# Substitutions in an antibody Fv against a DUF2442 domain-containing protein

The target was a DUF2442 domain-containing protein from a Caldilineaceae bacterium.

Target sequence: MNLETFVNVVSAEVVGPYQIRLTFDDGLERVIDFREVLHGPVFAPLHDQTIFAQVTVNQDTGTIEWPTGADFSPVVLHDWPDYVEVLKQQQRHLAVV

Starting Fv, with VH and VL each numbered sequentially: VH: QVQLQQPGAELVQPGTSVRLSCKASGYTFTVYYMHWVKQRPGQGLEWIGEIRTHSGKTNYNEKFKTKATLTVDKSSSTAYMQLSSLTSEDSAVYYCTRYALFLDALDYWGQGTLVTVSA VL: DIQMTQSPASLSASVGETVTITCRASGNIRKYLAWYQQKQGKSPQLLVYNTKNLADGVPSRFSGSESGTQYSLKINSLQPEDFGSYYCQHVYIQPSTFGSGTKLELK

A model of the two together, with the target as the first chain:
């Protein structure tokens, strides 16, 4: 019926240059590599590792955010395999130019 | 399929407020941002602002910062824009439109709500 | 803020002609530019995103290009359904802004 599942990120740990281990309130654990999706005006500043490392969990929104104001929908993070190829598409278009 | 349903028209009094609705269907509401755009009759498009549907975080065009307030109700997949202190300058069509981060573009638009501020 | 200077404001053309509409950005928008078509009395519809990519269902007679800060929409071999208004929009630094529009009319 409603395709949106209300899930929340409960923890986030940077485990590599662009890699974060996420734990969700439904028990899922996921390690996400963001390197190939950090494009466009919202996410391109996160290529700066000192900014990327400042990721936090905002308990009110139930997701991760950066000091730049960038964030992801918790649904996108939880279901990452369904979205990752579309998110990479913008980077591919820029590289062709 | 993807639809953004807006009421067709609102007739309002000067000095009052109005809240415009935008009911989304056919996609996962919190994956996309919602943008709002103003178009006065016979004129071009003005960007009002965006709301990140997953968090409620907003960014406004400074021109509209005190005029418009954007909110969302995730449980009903509905975005709202309240326009305050209405004047004749606010008479326009107001579109909600889906911002696709994957495209960096407004890929689906509502049919617009014509707001008429009567004298 | 980055301004988009769109030209021409209006354009008359016949079916079968090729036309070009331009937008010039007042600063670097890093190719984050979209084109929209709005037919009389209708909502805008996305034509082109990221300068060159056609939205789904858009005919190949439309093409986008750029040179420096100038962005162009070219419509080859105009069809009757192509008449209406066209707008560019940058989606780089907020606030996002639209060009002033080009009304494409049948000659």
């Amino acid at each position: 019926m409603n395709l949106e599942t209300f899930v929340n990120v409960v923890s986030a740990e940077v485990v590599g240059p662009y890699q974060i281990r996420l734990t969700f309130d439904d028990g899922l654990e996921r390690v996400i590599d963001f390197r190939e999706v950090l494009h466009g005006p919202v996410f391109a500043p996160l290529h700066d590792q000192t900014i990327f490392a400042q990721v936090t969990v905002n308990q009110d929104t139930g997701t991760i955010e950066w000091p730049t104001g960038a964030d992801f929908s918790p649904v996108v993070l939880h279901d990452w395999p369904d979205y990752v190829e579309v998110l990479k598409q913008q980077q591919r278009h820029l590289a062709v130019v | 399929q993807v639809q953004l349903q807006q009421p067709g028209a609102e007739l309002v009094q000067p000095g009052t407020s109005v809240r415009l609705s935008c009911k989304a269907s056919g996609y996962t509401f919190t994956v996309y941002y919602m943008h709002w755009v103003k178009q006065r009759p016979g004129q071009g498009l003005e960007w009002i602002g965006e709301i990140r549907t997953h968090s409620g975080k907003t960014n406004y065009n400074e021109k509209f910062k005190t005029k418009a307030t954007l909110t969302v109700d995730k449980s009903s997949s509905t975005a709202y824009m309240q326009l305050s202190s209405l004047t004749s300058e606010d008479s326009a069509v107001y579109y909600c439109t889906r911002y696709a981060l994957f495209l960096d573009a407004l890929d689906y638009w509502g049919q617009g709500t014509l707001v008429t501020v009567s004298a | 803020d980055i301004q988009m200077t769109q030209s021409p404001a209006s354009l008359s053309a016949s079916v079968g002609e090729t036309v070009t509409i331009t937008c010039r950005a007042s600063g670097n928008i890093r190719k984050y530019l979209a084109w929209y078509q709005q037919k009389q009395g209708k909502s805008p519809q996305l034509l082109v995103y990221n300068t060159k990519n056609l939205a789904d269902g858009v005919p190949s007679r439309f093409s986008g290009s750029e040179s420096g800060t100038q962005y162009s929409l070219k419509i080859n071999s105009l069809q009757p359904e192509d008449f209406g208004s066209y707008y560019c929009q940058h989606v780089y630094i907020q606030p996002s802004t639209f060009g002033s529009g080009t009304k494409l009319e049948l000659k």

All structures and binding changes came from computed predictions of each variant's interface, not from measurement.

## 1. VL Q94→H

The first step made the substitution VL Q94→H in CDR-L3. The starting Fv could not be placed reliably on the target, so the glutamine had no known partners. Histidine was predicted to be tolerated, leaving binding about the same. The placement remained uncertain, and the starting design stayed the running best.

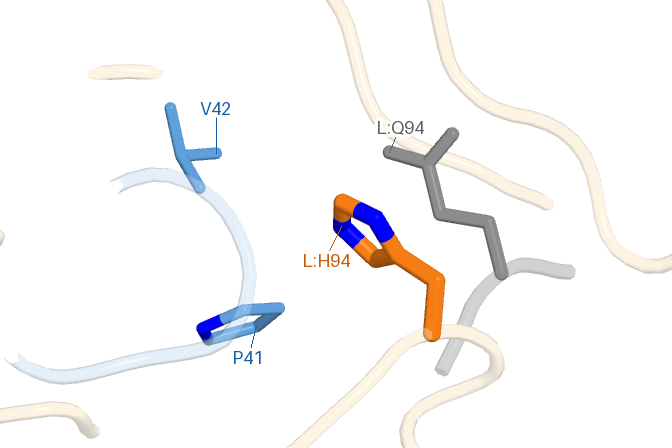
VL Q94→H is shown with target P41 and V42, with the old side chain in gray, the new one in orange and target residues in blue. Here and below, any dashes link polar atoms that lie close in one sampled model; the text follows the consensus of the predictions, so the two can differ.

## 2. VH F29→R, R52→K and K57→N

This step combined VH F29→R in CDR-H1 with VH R52→K and K57→N in CDR-H2, none of which had assignable contacts. The predicted effect was negative, and the set was dropped. No reliable complex emerged to show which substitution was responsible.

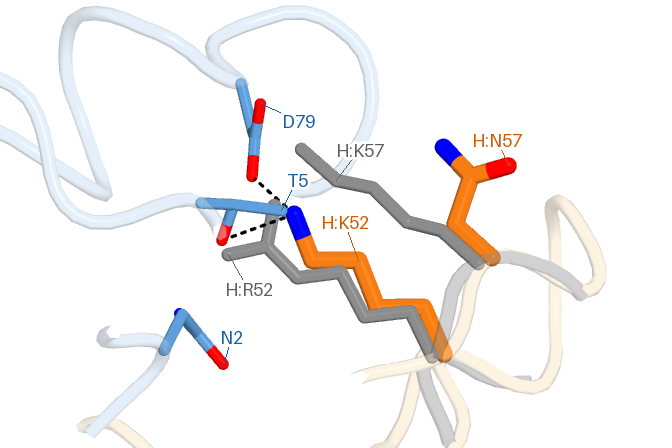
VH R52→K and K57→N appear with target N2, T5 and D79, with the old binder laid onto the new pose.

## 3. VH F29→H

VH F29, its partners still unknown, was next changed alone by F29→H. The substitution was predicted to be neutral and was not retained. Histidine may have been an adequate stand-in for the phenylalanine ring, although the binding mode stayed unresolved.

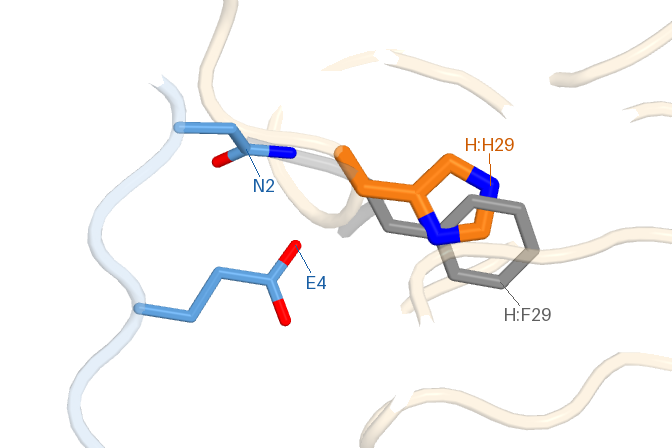
VH F29→H is drawn with target N2 and E4.

## 4. VH T28→D, VH T30→P and VL Y32→L

VH T28→D and T30→P in CDR-H1 were joined by VL Y32→L in CDR-L1, again at positions without defined contacts. Together they were predicted to weaken binding and were discarded. An added charge or a rigid proline could have disturbed CDR-H1, but the effects were not separated and the pose was uncertain.

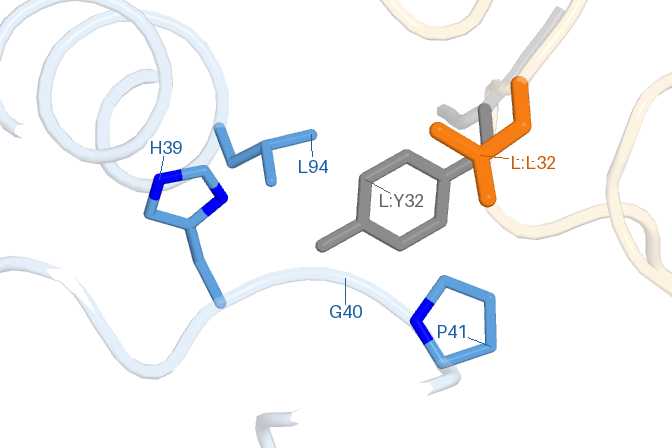
VL Y32→L is shown with target H39, G40, P41 and L94.

## 5. VH T30→K

VH T30→K replaced a small polar residue, whose contacts were unknown, with a long, positively charged one. It was predicted to be damaging, so the starting design remained the running best. There was no dependable interface to explain the loss.

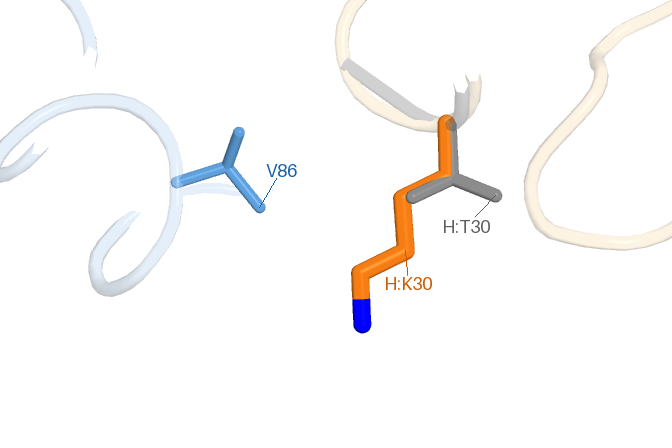
VH T30→K appears with target V86, with the old binder laid onto the new pose.

## 6. VL R30→Y

In CDR-L1, VL R30→Y exchanged an arginine with no assigned partner for a neutral aromatic residue. This was predicted to strengthen binding, and the variant became the running best.

The Fv now adopted a pose in which contacts could be identified, yet VL Y30 itself made no consistent contact with the target. The benefit may have been indirect, through loop shape or the removal of a positive charge, but the contacts did not explain it.

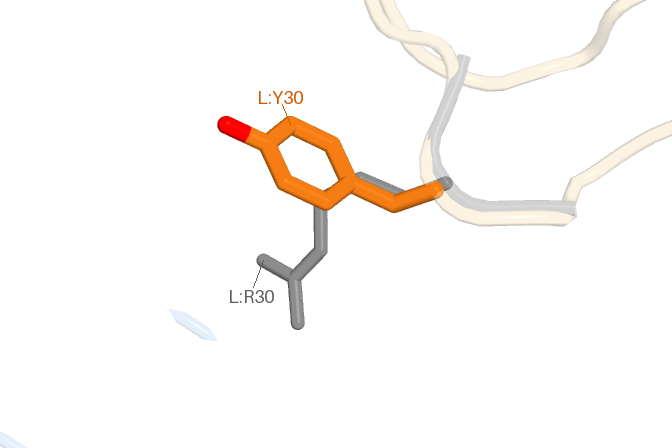
VL R30→Y is shown with no target residue near enough to be drawn.

## 7. VH H54→R, S55→E and F102→L

This step made VH H54→R and S55→E in CDR-H2 and VH F102→L in CDR-H3. VH H54 had hydrogen-bonded to target D71 and lain along target D71 to P74, while VH S55 rested against target T61. VH F102 had pressed against target V86 and L87 and formed a backbone hydrogen bond to target Q90.

The predicted effect was strongly negative, and the variant was rejected. It no longer had a reliable pose. Glutamate near the acidic target D71, or the loss of either ring, could have contributed, but this step could not distinguish among them.

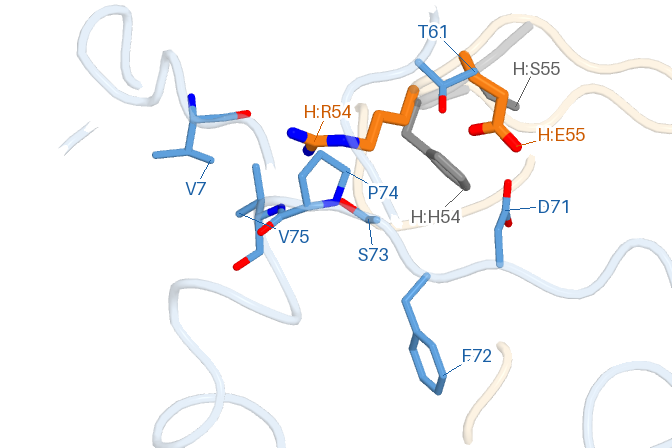
VH H54→R and S55→E are laid onto the earlier design's pose, with target residues including T61, D71, F72, S73 and P74.

## 8. VL K31→G

VL K31→G removed a CDR-L1 side chain that only grazed target V97. It was predicted to be tolerated, and the running best was unchanged.

The glycine made no lasting contact. Elsewhere, VH T30 gained a backbone hydrogen bond to target E4, while VH L103 lost its backbone bond to target Q90. The lysine had probably contributed little.

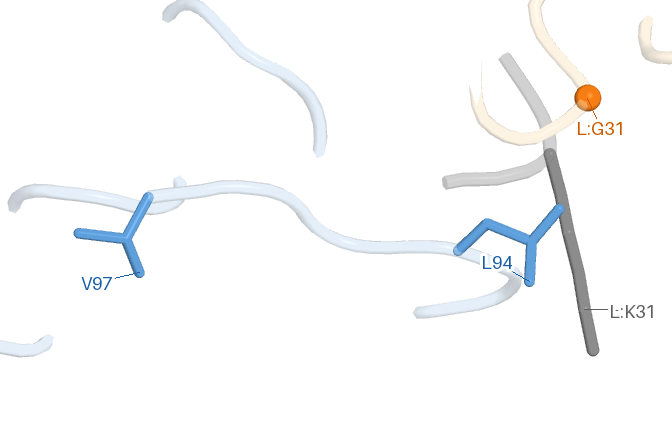
VL K31→G is drawn with target L94 and V97.

## 9. VH F102→L, VH D104→N and VL V91→L

Here VH F102→L was combined with VH D104→N in CDR-H3 and VL V91→L in CDR-L3. VH F102 had lain against target V86 and L87, VH D104 had hydrogen-bonded to target Q90, and VL V91 had brushed target P41.

The combination was predicted to be severely damaging and was not kept. The pose again became unreliable. Suspicion fell on VH F102→L, which was shared with step 7, although neither step isolated it.

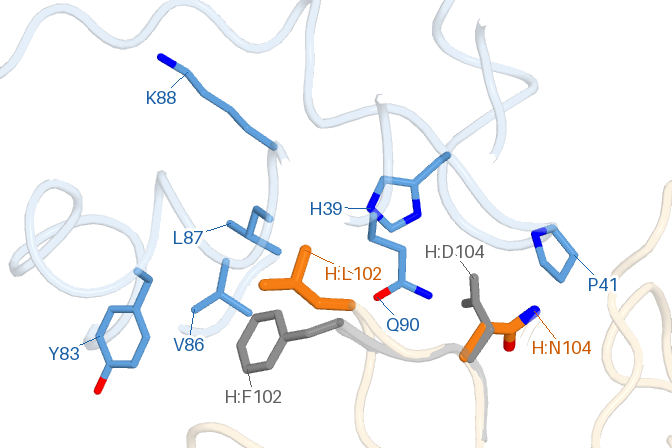
VH F102→L and D104→N are laid onto the earlier design's pose, with target residues including H39, Y83, V86, L87 and Q90.

## 10. VH F102→L

VH F102→L was then made alone, removing the ring that met target V86 and L87. It was predicted to weaken binding greatly, and phenylalanine stayed.

The variant could not be positioned with confidence. Leucine is also hydrophobic, so this helical patch of the target probably required the size and flat face of the ring. This substitution could by itself have accounted for steps 7 and 9, which left the effects of their other substitutions unknown.

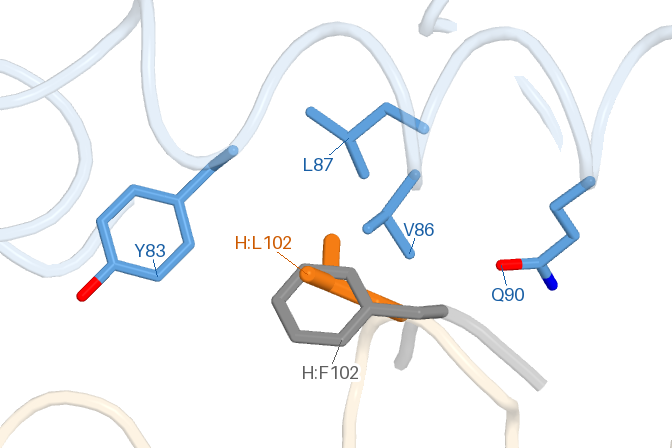
VH F102→L is shown with target Y83, V86, L87 and Q90.

## 11. VH T28→I, VH V31→L and VL K31→I

The next substitutions were VH T28→I and V31→L in CDR-H1, together with VL K31→I. VH V31 had nestled against target V76 and Y83. VH T28 had made only glancing contact with target V75 and Y83, as had VL K31 with target V97.

The predicted effect was sharply negative, and the set was discarded. No trustworthy pose remained. Leucine may have been too large for the space that VH V31 occupied, though the other substitutions could also have been responsible.

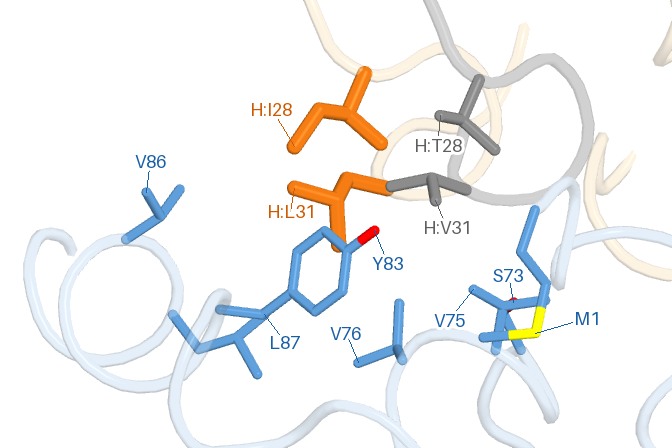
VH V31→L and T28→I appear with target residues including S73, V75, V76 and Y83.

## 12. VH V31→I

VH V31→I added a single carbon to the side chain lying against target V76 and Y83. It was predicted to be highly damaging, and valine was retained.

Once more the placement became uncertain. Because isoleucine preserves the branching and hydrophobicity of valine, crowding was the likeliest cause, a reading also consistent with the leucine variant in step 11.

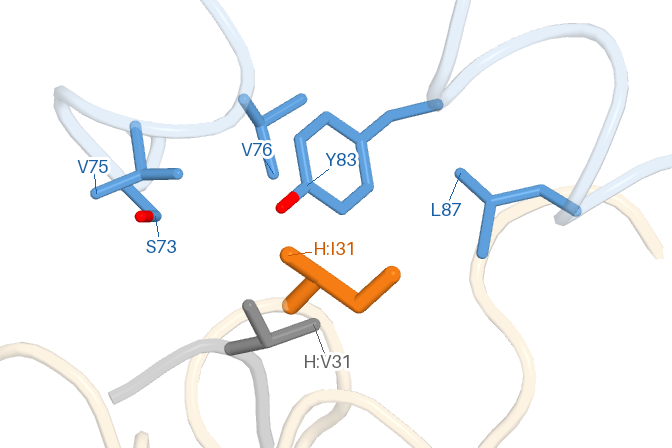
VH V31→I is drawn with target S73, V75, V76, Y83 and L87.

## 13. VL K31→G, I93→E and Q94→H

VL K31→G was combined with VL I93→E and Q94→H in CDR-L3. The lysine had grazed target V97, and neither CDR-L3 residue had held a stable contact. The set was predicted to be strongly advantageous and became the running best.

In a shifted pose, VL H94 lay against target P41, VL E93 brushed the same proline, and VL G31 just reached target H93. CDR-H2 also engaged more closely: VH R52 met target V42, VH S55 left target T61 to hydrogen-bond with target D71, and VH K57 settled against that aspartate. VH L103 lost its backbone hydrogen bond to target Q90, and VL Y32 lost its bond to the backbone of target G40.

Aromatic rings pair well with proline, so histidine may have helped seat the Fv. However, VL Q94→H had been neutral in the starting design, as had VL K31→G in step 8, and VL I93→E was never made alone. The gain could be credited only to the group.

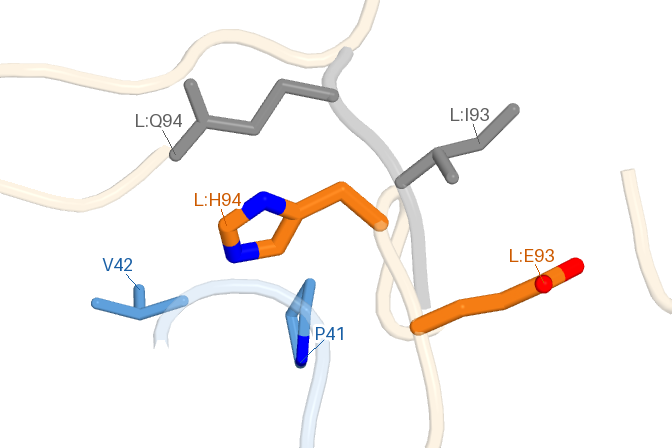
VL Q94→H and I93→E are shown with target P41 and V42.

## 14. VH R52→K

VH R52→K exchanged one positive side chain for another. The arginine had leaned on target V42, hydrogen-bonded to the backbone of target G69 and formed a salt bridge with target D71. Lysine was predicted to weaken binding greatly and was not adopted.

It kept the hydrogen bond and salt bridge but lost target V42, and the pose moved. VH S55 returned from target D71 to T61, while VH K57 lost its hydrogen bond to target G69 and its close fit against target D71. VL Y32 gained contact with target G40, including a hydrogen bond to its backbone. Charge alone thus seemed insufficient, and the broad, flat end of arginine probably helped align the whole CDR-H2 loop.

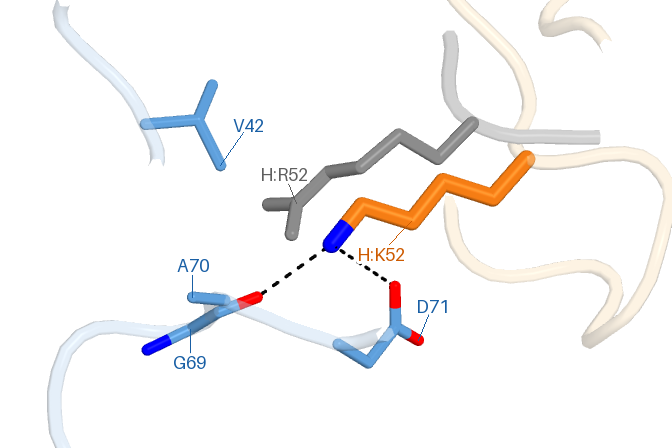
VH R52→K appears with target V42, G69, A70 and D71.

## 15. VL G31→Y, Y32→L and Y49→N

VL G31→Y and Y32→L in CDR-L1 were accompanied by the framework substitution VL Y49→N. VL G31 had lightly touched target H93, while VL Y32 and Y49 had rested on target H39 and Q90, respectively. The predicted effect was positive, and the variant became the running best.

VL Y31 hydrogen-bonded to target H39 and R92 and lay against target H93, and VL L32 preserved the contact with target H39. VL N49 and the unchanged VL N53 formed hydrogen bonds to target Q90, replacing those from VL N50 and the VH F102 backbone. VL K52 lost contact with target Q91.

Tyrosine probably suited these polar target loops by offering both a ring and a hydroxyl, while asparagine offered an amide partner for glutamine. None of the substitutions was isolated, so their individual shares remained unknown.

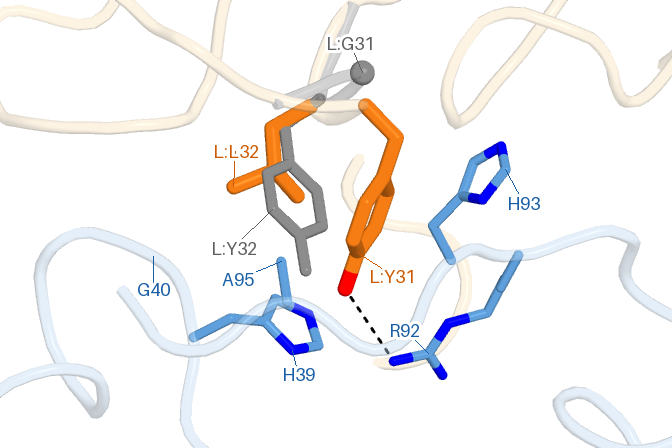
VL G31→Y and Y32→L are drawn with target H39, G40, R92, H93 and A95.

## The final design and what the target favored

The best design overall came from step 15: VH: QVQLQQPGAELVQPGTSVRLSCKASGYTFTVYYMHWVKQRPGQGLEWIGEIRTHSGKTNYNEKFKTKATLTVDKSSSTAYMQLSSLTSEDSAVYYCTRYALFLDALDYWGQGTLVTVSA VL: DIQMTQSPASLSASVGETVTITCRASGNIYYLLAWYQQKQGKSPQLLVNNTKNLADGVPSRFSGSESGTQYSLKINSLQPEDFGSYYCQHVYEHPSTFGSGTKLELK

It carried VL R30→Y, K31→Y, Y32→L, Y49→N, I93→E and Q94→H. Its modelled interface was confident, and its predicted binding was far stronger than that of the starting Fv.

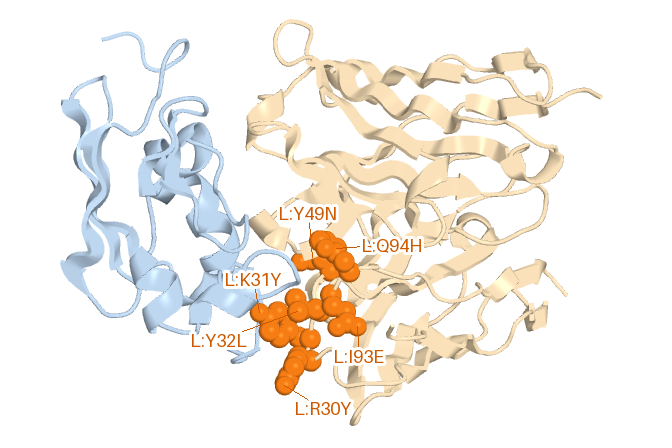
The final complex is shown with the target in pale blue, the binder in pale orange and the side chains that differ from the start as orange spheres.

Although every retained substitution lay in VL, VH supplied the core of the modelled interface. VH F102 sat among target V37, V76, W80, Y83, V86 and L87, VH V31 met target V75, V76 and Y83, and VH L101 covered target F43 and F72. The predictions favored a close hydrophobic fit here, with an aromatic ring at VH 102 and a side chain as small as valine at VH 31.

Around the acidic target D71, the favored design presented positive charges and hydrogen-bond donors: VH R52, H54, S55 and K57, the last also forming a salt bridge with target E65. Of these, only the preference for arginine at VH 52 was tested in isolation. Nearby, VH D104 hydrogen-bonded to target H39.

In VL, the predictions favored tyrosine over arginine at position 30. On evidence from grouped substitutions, they also favored VL H94 and E93 beside target P41, VL Y31 and L32 beside target H39, and a small amide at VL 49 facing target Q90. They argued most clearly against seemingly conservative changes in the core, namely VH F102→L, V31→I and R52→K, each of which preserved hydrophobicity or charge but altered shape.